User: How can a nanobody grip a site of helices and loops where positive and negative charges sit among nonpolar patches? The target is the Piso0_005737 protein from Pichia sorbitophila.

Target sequence: MILTCRSLDPQYVMRNETQVKSLEIDEVTWQAIITASLRKLYGIFGEASHFDLVQVFNNDPRLQAIIRIHYADESKFINSLMAYTFKLNRFTGGDIEASSHVKVIEILPD

Starting nanobody: QVQLVESGGGLVQAGDSLRLSCAASGLTSNILVMGWFRQAPGREREFVASIVLIVDRTYGTDSVKGRFAISRDNAKNTMYLQMNSLKPEDTAVYYCAADDIDNTGSDWRYWGQGTQVTVSS

Structure prediction before any mutation:
């Protein structure tokens, strides 16, 4: 799966453009976001789902990640990621609020 | 219900160390993050440090980086803020806070009552 993190509030992004453009999401932060998404929809059983964080991109492309999952878990991950809206600074720290969600860009065959 | 109680504040001299504690009760698996905020008289409340519970990762604001350290003891449901090399500008009421994975609002959902830290020159 190829994932991206996007803001749901374009007016907030316009007001805080410099800070939003400098945001980075590292490997540990991606793991936290994905795990929280799984926990929110599926509880402890969701949180226990295995995935490999293969690569993280913060420059070109921005705010993307590649994960590897078991093919049988595809719907579980899609449903969890689509259903979770969050404040990004809860995962990255700081004062800047950005309502965000994860979008699945592409699902590649292994 | 989530309850947070701060302790360990007091009056100290510049250069001293102080450790704040936040005793938490009623924590659920939905609690995503815990942290510390502070508010000096006549100023807005500001973020100090946080710990993301899922991955045990910490963050701290630039003005305290290298001086303050956040940690937790899972067995006691207690979060700590170790404050070293204290300065008079660190004088504030310090608040323990927590937020859950469901909160989409701007403010964190759970707050303690605060503990006063006063640093004299």
């Amino acid at each position: 799966m190829i994932l991206t993190c996007r803001s749901l509030d374009p007016q907030y992004v316009m007001r805080n453009e410099t800070q939003v453009k400098s945001l980075e999401i590292d490997e540990v932060t991606w793991q936290a976001i994905i795990t929280a998404s799984l926990r929110k929809l599926y509880g402890i059983f969701g949180e226990a789902s295995h995935f490999d964080l293969v690569q993280v991109f913060n420059n070109d492309p921005r705010l993307q990640a590649i994960i590897r999952i078991h093919y049988a878990d595809e719907s579980k991950f899609i449903n969890s990621l689509m259903a979770y809206t969050f404040k990004l600074n809860r995962f990255t720290g700081g004062d800047i609020e950005a309502s965000s969600h994860v979008k699945v860009i592409e699902i590649l065959p292994d | 219900q989530v309850q947070l109680v701060e302790s360990g504040g007091g009056l100290v001299q510049a250069g001293d160390s102080l450790r704040l504690s936040c005793a938490a009760s009623g924590l659920t698996s939905n609690i995503l993050v815990m942290g510390w905020f502070r508010q000096a008289p006549g100023r807005e409340r500001e973020f100090v440090a946080s710990i993301v519970l899922i991955v045990d990762r910490t963050y701290g604001t630039d003005s305290v980086k290298g001086r303050f350290a956040i940690s937790r003891d899972n067995a006691k449901n207690t979060m700590y803020l170790q404050m070293n090399s204290l300065k008079p500008e660190d004088t504030a009421v310090y608040y323990c806070a927590a937020d859950d994975i469901d909160n989409t609002g701007s403010d964190w959902r759970y707050w303690g009552q605060g503990t006063q830290v006063t640093v004299s020159s």

Model: It has to cover nonpolar surface while giving any buried polar group a partner. All structures and binding changes here are a computational model's predictions, not observations. Numbering is sequential along each chain, with no antibody scheme. Each step is compared with the incumbent, the best design so far.

User: What happens with Ile54 to Arg plus Arg57 to Thr, both in the binder's CDR2 loop?

Model: Predicted affinity decreases sharply, and no reliable complex emerges. Ile54 rests on the target's helical Thr35, Ala36 and Arg39, while Arg57 pairs with its Asp26 and touches its Val28. Placing a positive charge near Arg39 or losing that salt bridge could each be responsible.

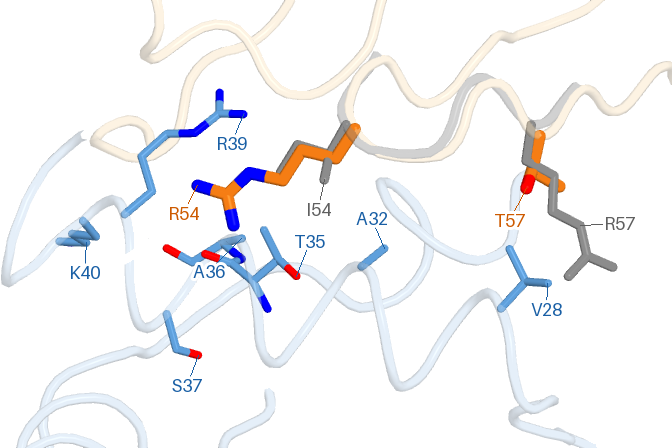
Ile54 to Arg and Arg57 to Thr laid onto the earlier pose, with old side chains gray, new ones orange and target residues, including Thr35, Ala36 and Arg39, blue. Here and below, any dashes link polar atoms that lie close in one sampled model; the text follows the consensus of the predictions, so the two can differ.

User: And Val55 to Trp in CDR2, with Gly105 to Leu in CDR3?

Model: This is expected to be a much weaker binder, with no dependable placement. Val55 sits against the target's Val28 and Ala32, and Gly105's backbone hydrogen-bonds to the target's Arg90. Either larger side chain might crowd its surroundings.

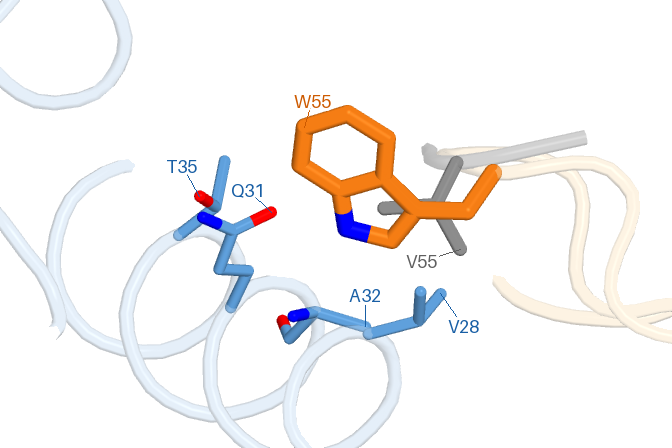
Val55 to Trp near target Val28, Gln31, Ala32 and Thr35.

User: What about Ser50 to Asn and Ile54 to Glu in CDR2?

Model: Predicted affinity is essentially unchanged. Where Ser50 only grazes the target's Gly93, Asn50 lies against Gly93 and Gly94 and hydrogen-bonds to the latter's backbone. Glu54 gives up isoleucine's packing and just brushes the target's Val28. Gains and losses may cancel, and the incumbent stays.

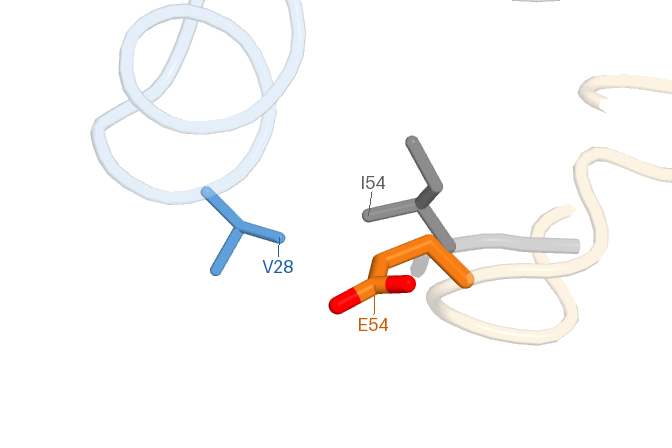
Ile54 to Glu near target Val28, with the old binder laid onto the new pose.

User: How do Leu32 to Ile in CDR1 and Gly105 to Ser in CDR3 fare?

Model: Predicted affinity increases, and both substitutions are kept. Ile32 still contacts the target's Phe91, and Ser105 retains the backbone hydrogen bond to its Arg90. The binder's Ile101 now also reaches the target's Ala36. A subtly better fit is plausible, though neither substitution can be credited alone.

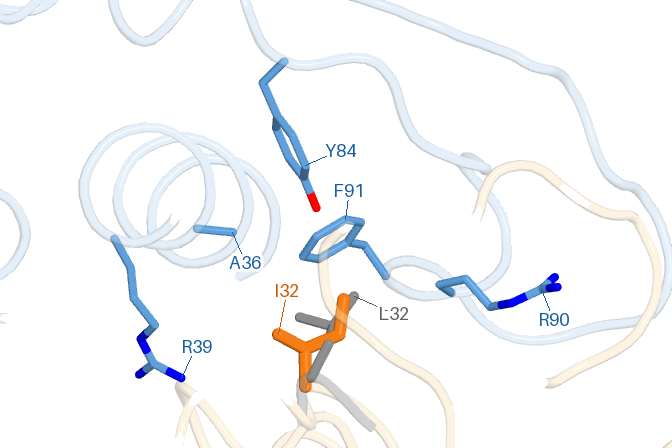
Leu32 to Ile near target Tyr84, Arg90 and Phe91.

User: What does Ser106 to Asp in CDR3 do?

Model: It gives what is expected to be a stronger binder, the new incumbent. Asp106 keeps the backbone bond to the target's Arg90 and adds a salt bridge to its Lys87. That pairing seems to outweigh trading serine's hydrogen bond to the target's Glu97 for close contact between like charges.

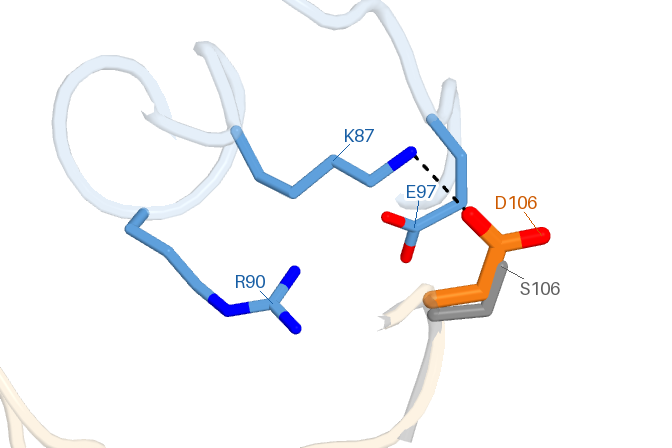
Ser106 to Asp near target Lys87, Arg90 and Glu97.

User: Suppose Arg57 to Leu comes with Asp106 to Arg?

Model: There is a large decrease in predicted affinity, and the binder finds no trustworthy position. Leucine cannot pair with the target's Asp26, nor arginine with its Lys87. Losing both salt bridges is a likely cause, but their shares are unknown.

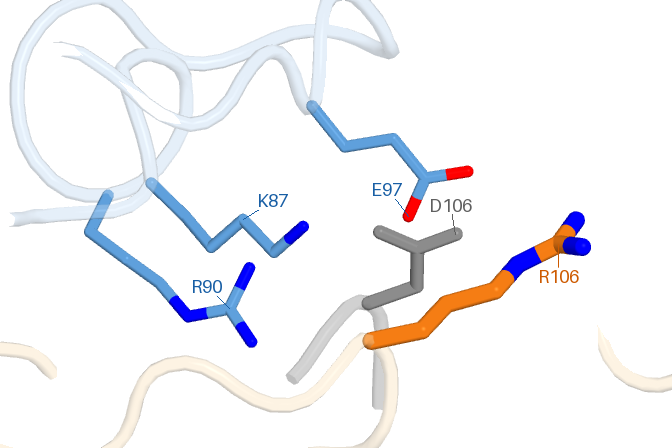
Asp106 to Arg near target Lys87, Arg90 and Glu97.

User: How about Tyr59 to His in CDR2?

Model: Predicted affinity increases, so His59 is carried forward. Tyrosine hydrogen-bonds to the target's Thr29 and Phe91 backbone, and covers Phe91, Thr92 and Gly93. Histidine gives up the Thr29 bond and Phe91 packing but bonds to the backbones of both Phe91 and Thr92. Its smaller ring, with polar nitrogens, may better match this stretch of backbone.

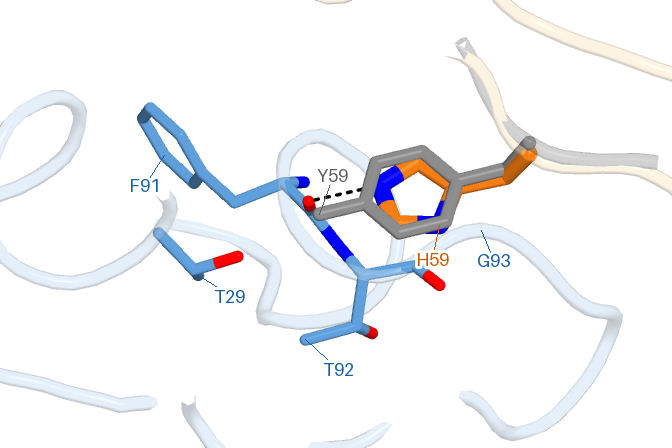
Tyr59 to His near target Thr29, Phe91, Thr92 and Gly93.

User: Does Val55 to Met change anything?

Model: Predicted affinity holds steady, leaving the incumbent in place. Methionine keeps valine's contacts with the target's Val28 and Ala32 and extends to its Gln31. The helix apparently accommodates a longer, flexible side chain without rewarding it.

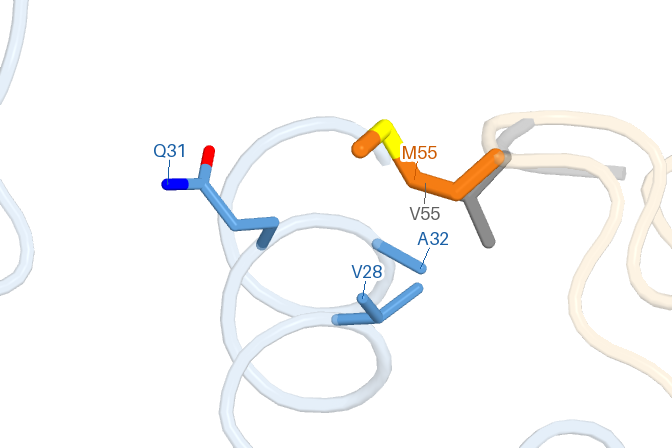
Val55 to Met near target Val28, Gln31 and Ala32.

User: And Asp107 to Ser in CDR3?

Model: It is expected to bind about as well, and is not adopted. Both residues merely skim the target's Arg90, so this negative charge probably contributes little.

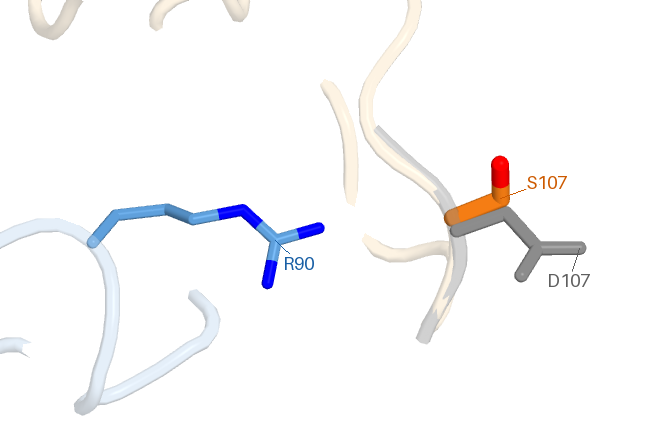
Asp107 to Ser near target Arg90.

User: What of Asp102 to Tyr, also in CDR3?

Model: Predicted affinity barely moves, and Asp102 stays. Its starting salt bridge with the target's Lys40 is only a packing contact in the incumbent, which tyrosine also supplies. The binder's Ile101 loses its backbone hydrogen bond to the target's Tyr84, with no evident net cost.

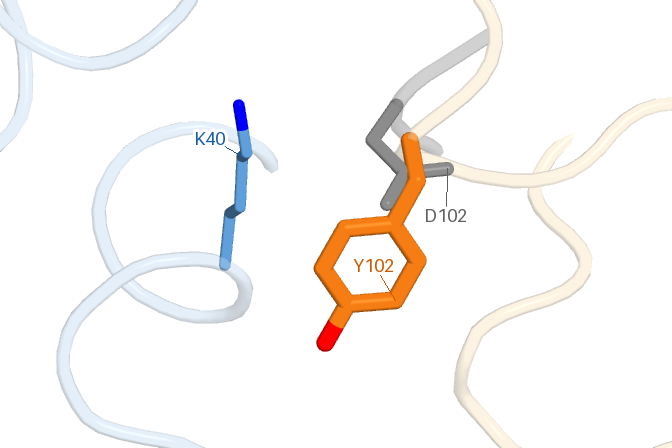
Asp102 to Tyr near target Lys40.

User: What follows from Asp99 to Ile in CDR3?

Model: A far weaker binder is expected, without a credible docked structure. Asp99 lies against the target's Arg90 and forms a salt bridge with it. Isoleucine would probably leave that charge covered but poorly compensated.

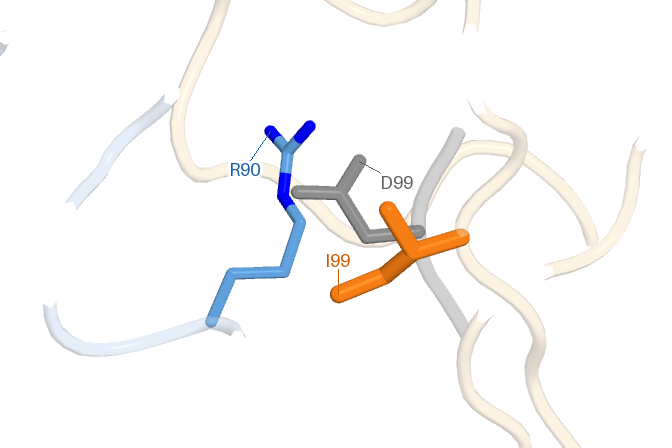
Asp99 to Ile near target Arg90.

User: And Asp107 to Arg?

Model: Predicted affinity remains about level, so the incumbent stands. Arginine, like aspartate, makes only glancing contact with the target's Arg90. Tolerance of charge reversal suggests this position lies at the interface's margin.

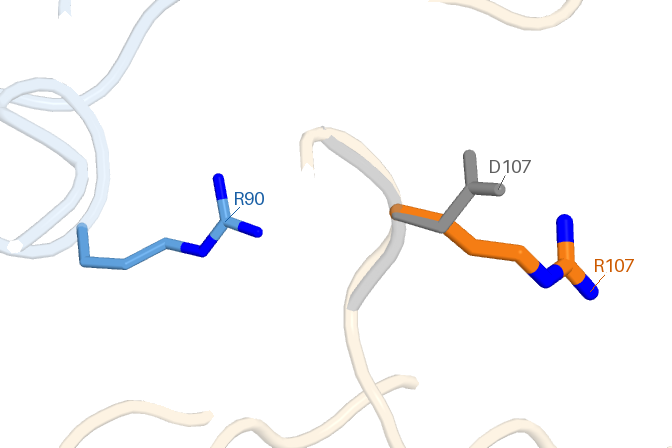
Asp107 to Arg near target Arg90.

User: How does Ile32 to Asp turn out?

Model: Predicted affinity decreases steeply, and the binding arrangement becomes uncertain. Ile32 gives the target's Phe91 a nonpolar partner. A carboxylate there would likely shed water at a cost the aromatic ring cannot repay.

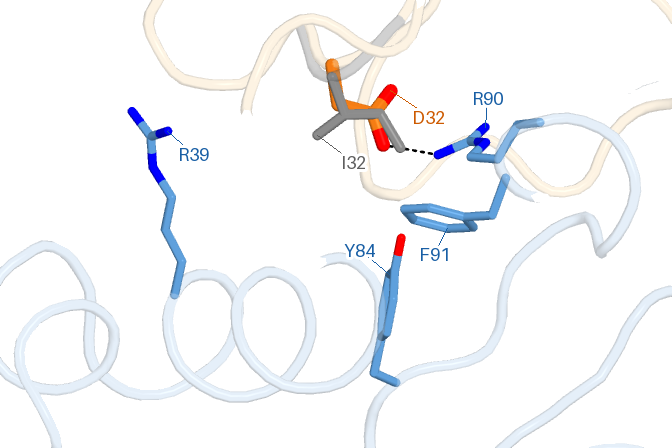
Ile32 to Asp near target Arg39, Tyr84, Arg90 and Phe91.

User: What about Asp99 to Asn?

Model: This variant is expected to be a much weaker binder. Asparagine still touches the target's Arg90, but the salt bridge disappears, and the binder's framework Phe47 loses its contacts with the target's Gly93 and Asp95. Since the two side chains are nearly the same shape, charge appears to be what matters.

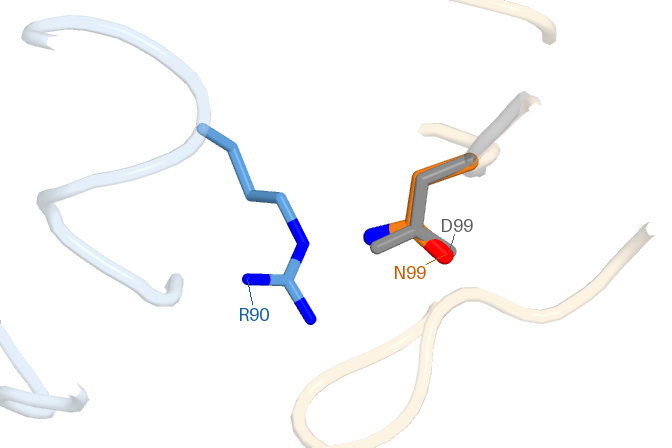
Asp99 to Asn near target Arg90.

User: And Asp99 to Tyr?

Model: Predicted affinity decreases greatly, and no convincing complex forms. An aromatic ring can stack on arginine, but it cannot replace the salt bridge to the target's Arg90. Every replacement so far removes that charge and fares badly.

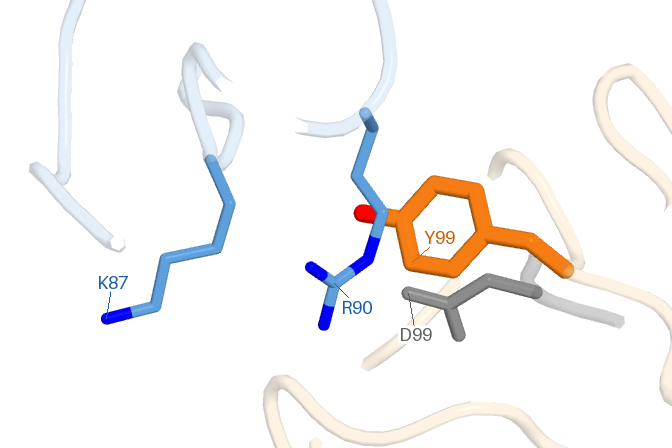
Asp99 to Tyr near target Lys87 and Arg90.

User: What if Ile32 to Leu and His59 to Tyr restore those starting residues?

Model: The expected result is a far weaker binder. Leu32 touches the target's Arg90 as well as its Phe91, while Tyr59 bonds to the target's Thr92 backbone but lacks histidine's bond to Phe91. The binder's Phe47 also loses its hydrogen bond to the target's Asp95. This fits the earlier gain with histidine, though both reversions may contribute.

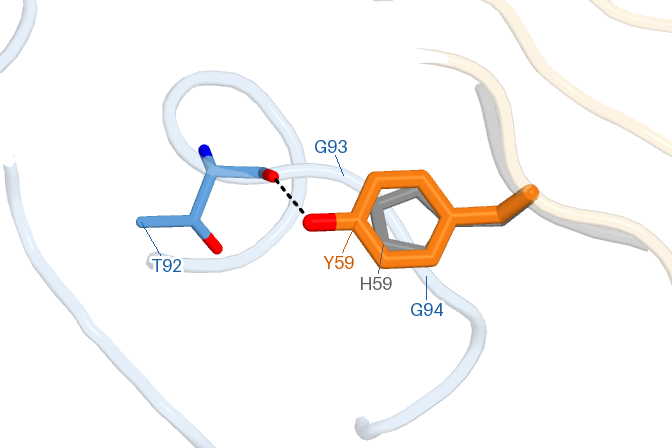
His59 to Tyr near target Thr92, Gly93 and Gly94, with the old binder laid onto the new pose.

User: What does Arg57 to Glu do?

Model: Predicted affinity decreases heavily. The binder docks differently, with Glu57 pairing with the target's Arg6 and touching its Met82 and Lys103. In the original arrangement glutamate would face the target's Asp26, so repulsion replacing a salt bridge probably drives the move.

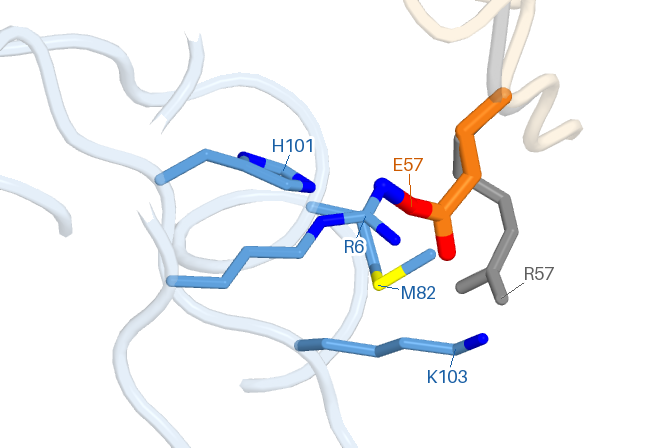
Arg57 to Glu near target Arg6, Met82, His101 and Lys103, with the old binder laid onto the new pose.

User: How does Asp102 to Pro fare?

Model: It is expected to be a much weaker binder. Proline makes no lasting contact with the target's Lys40, and the binder's Ile101 loses its bond to the target's Tyr84. Tyr102 loses that bond harmlessly, so the missing packing or proline's constraint on the loop is a likelier cause.

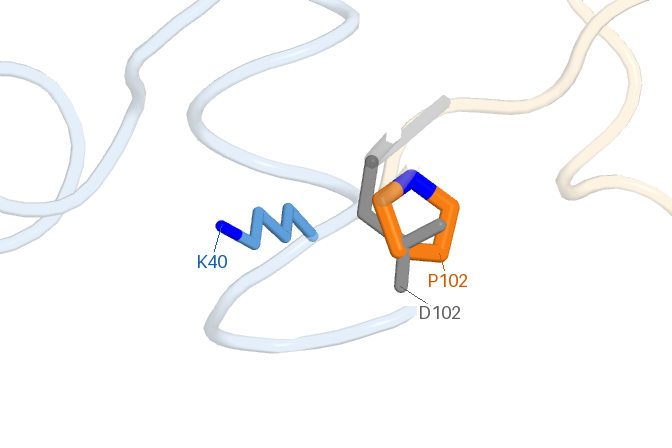
Asp102 to Pro near target Lys40.

User: And Asp102 to Asn with Asp106 to Arg?

Model: Predicted affinity decreases, though less drastically. Asn102 hardly reaches the target's Lys40, and Arg106 swaps the salt bridge with the target's Lys87 for one with its Glu97. The binder's Ile101 and Thr104 also lose their respective bond to target Tyr84 and packing on target Thr85. The new charge pair seems insufficient compensation, but the substitutions cannot be separated.

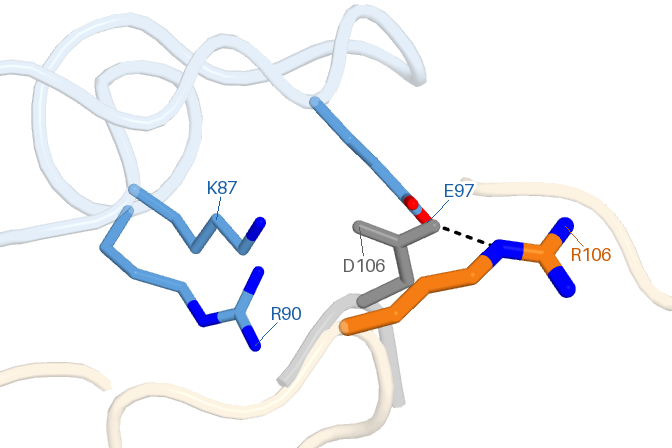
Asp106 to Arg near target Lys87, Arg90 and Glu97.

User: Which design is best overall?

Model: The incumbent carrying Leu32 to Ile, Tyr59 to His, Gly105 to Ser and Ser106 to Asp. It is expected to be a much stronger binder than the start, and its interface is predicted with confidence.

Final nanobody: QVQLVESGGGLVQAGDSLRLSCAASGLTSNIIVMGWFRQAPGREREFVASIVLIVDRTHGTDSVKGRFAISRDNAKNTMYLQMNSLKPEDTAVYYCAADDIDNTSDDWRYWGQGTQVTVSS

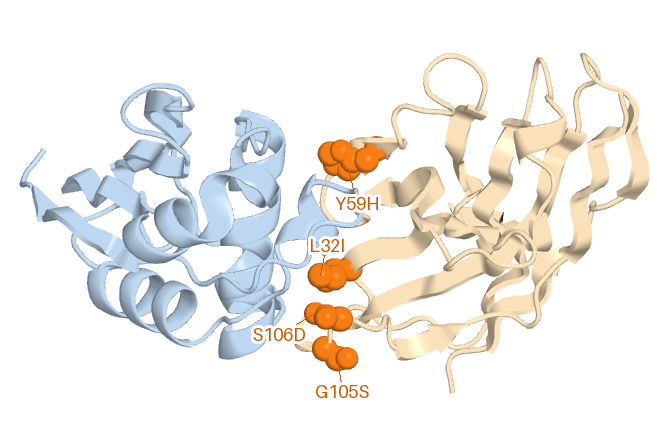
The whole final complex, with the target pale blue, the binder pale orange and side chains that differ from the start as orange spheres.

User: So what does this target want from a binder?

Model: The predictions favor surrounding the target's Arg90 with the binder's negatively charged Asp99, packing from Val33 and Trp108, and backbone hydrogen bonds from positions 105 and 106. They also favor Asp106 facing the target's Lys87, Arg57 facing its Asp26, nonpolar Ile32 on its Phe91, and His59 along its Phe91 and Thr92 backbone. The binder's Ile54, Val55 and Ile101 cover the helical surface, although Glu54 is tolerated alongside Asn50.

Binder position 107 is permissive, 55 accepts methionine and 102 accepts tyrosine. The predictions argue against removing the charge at 99, reversing it at 57, putting aspartate at 32 or placing proline at 102.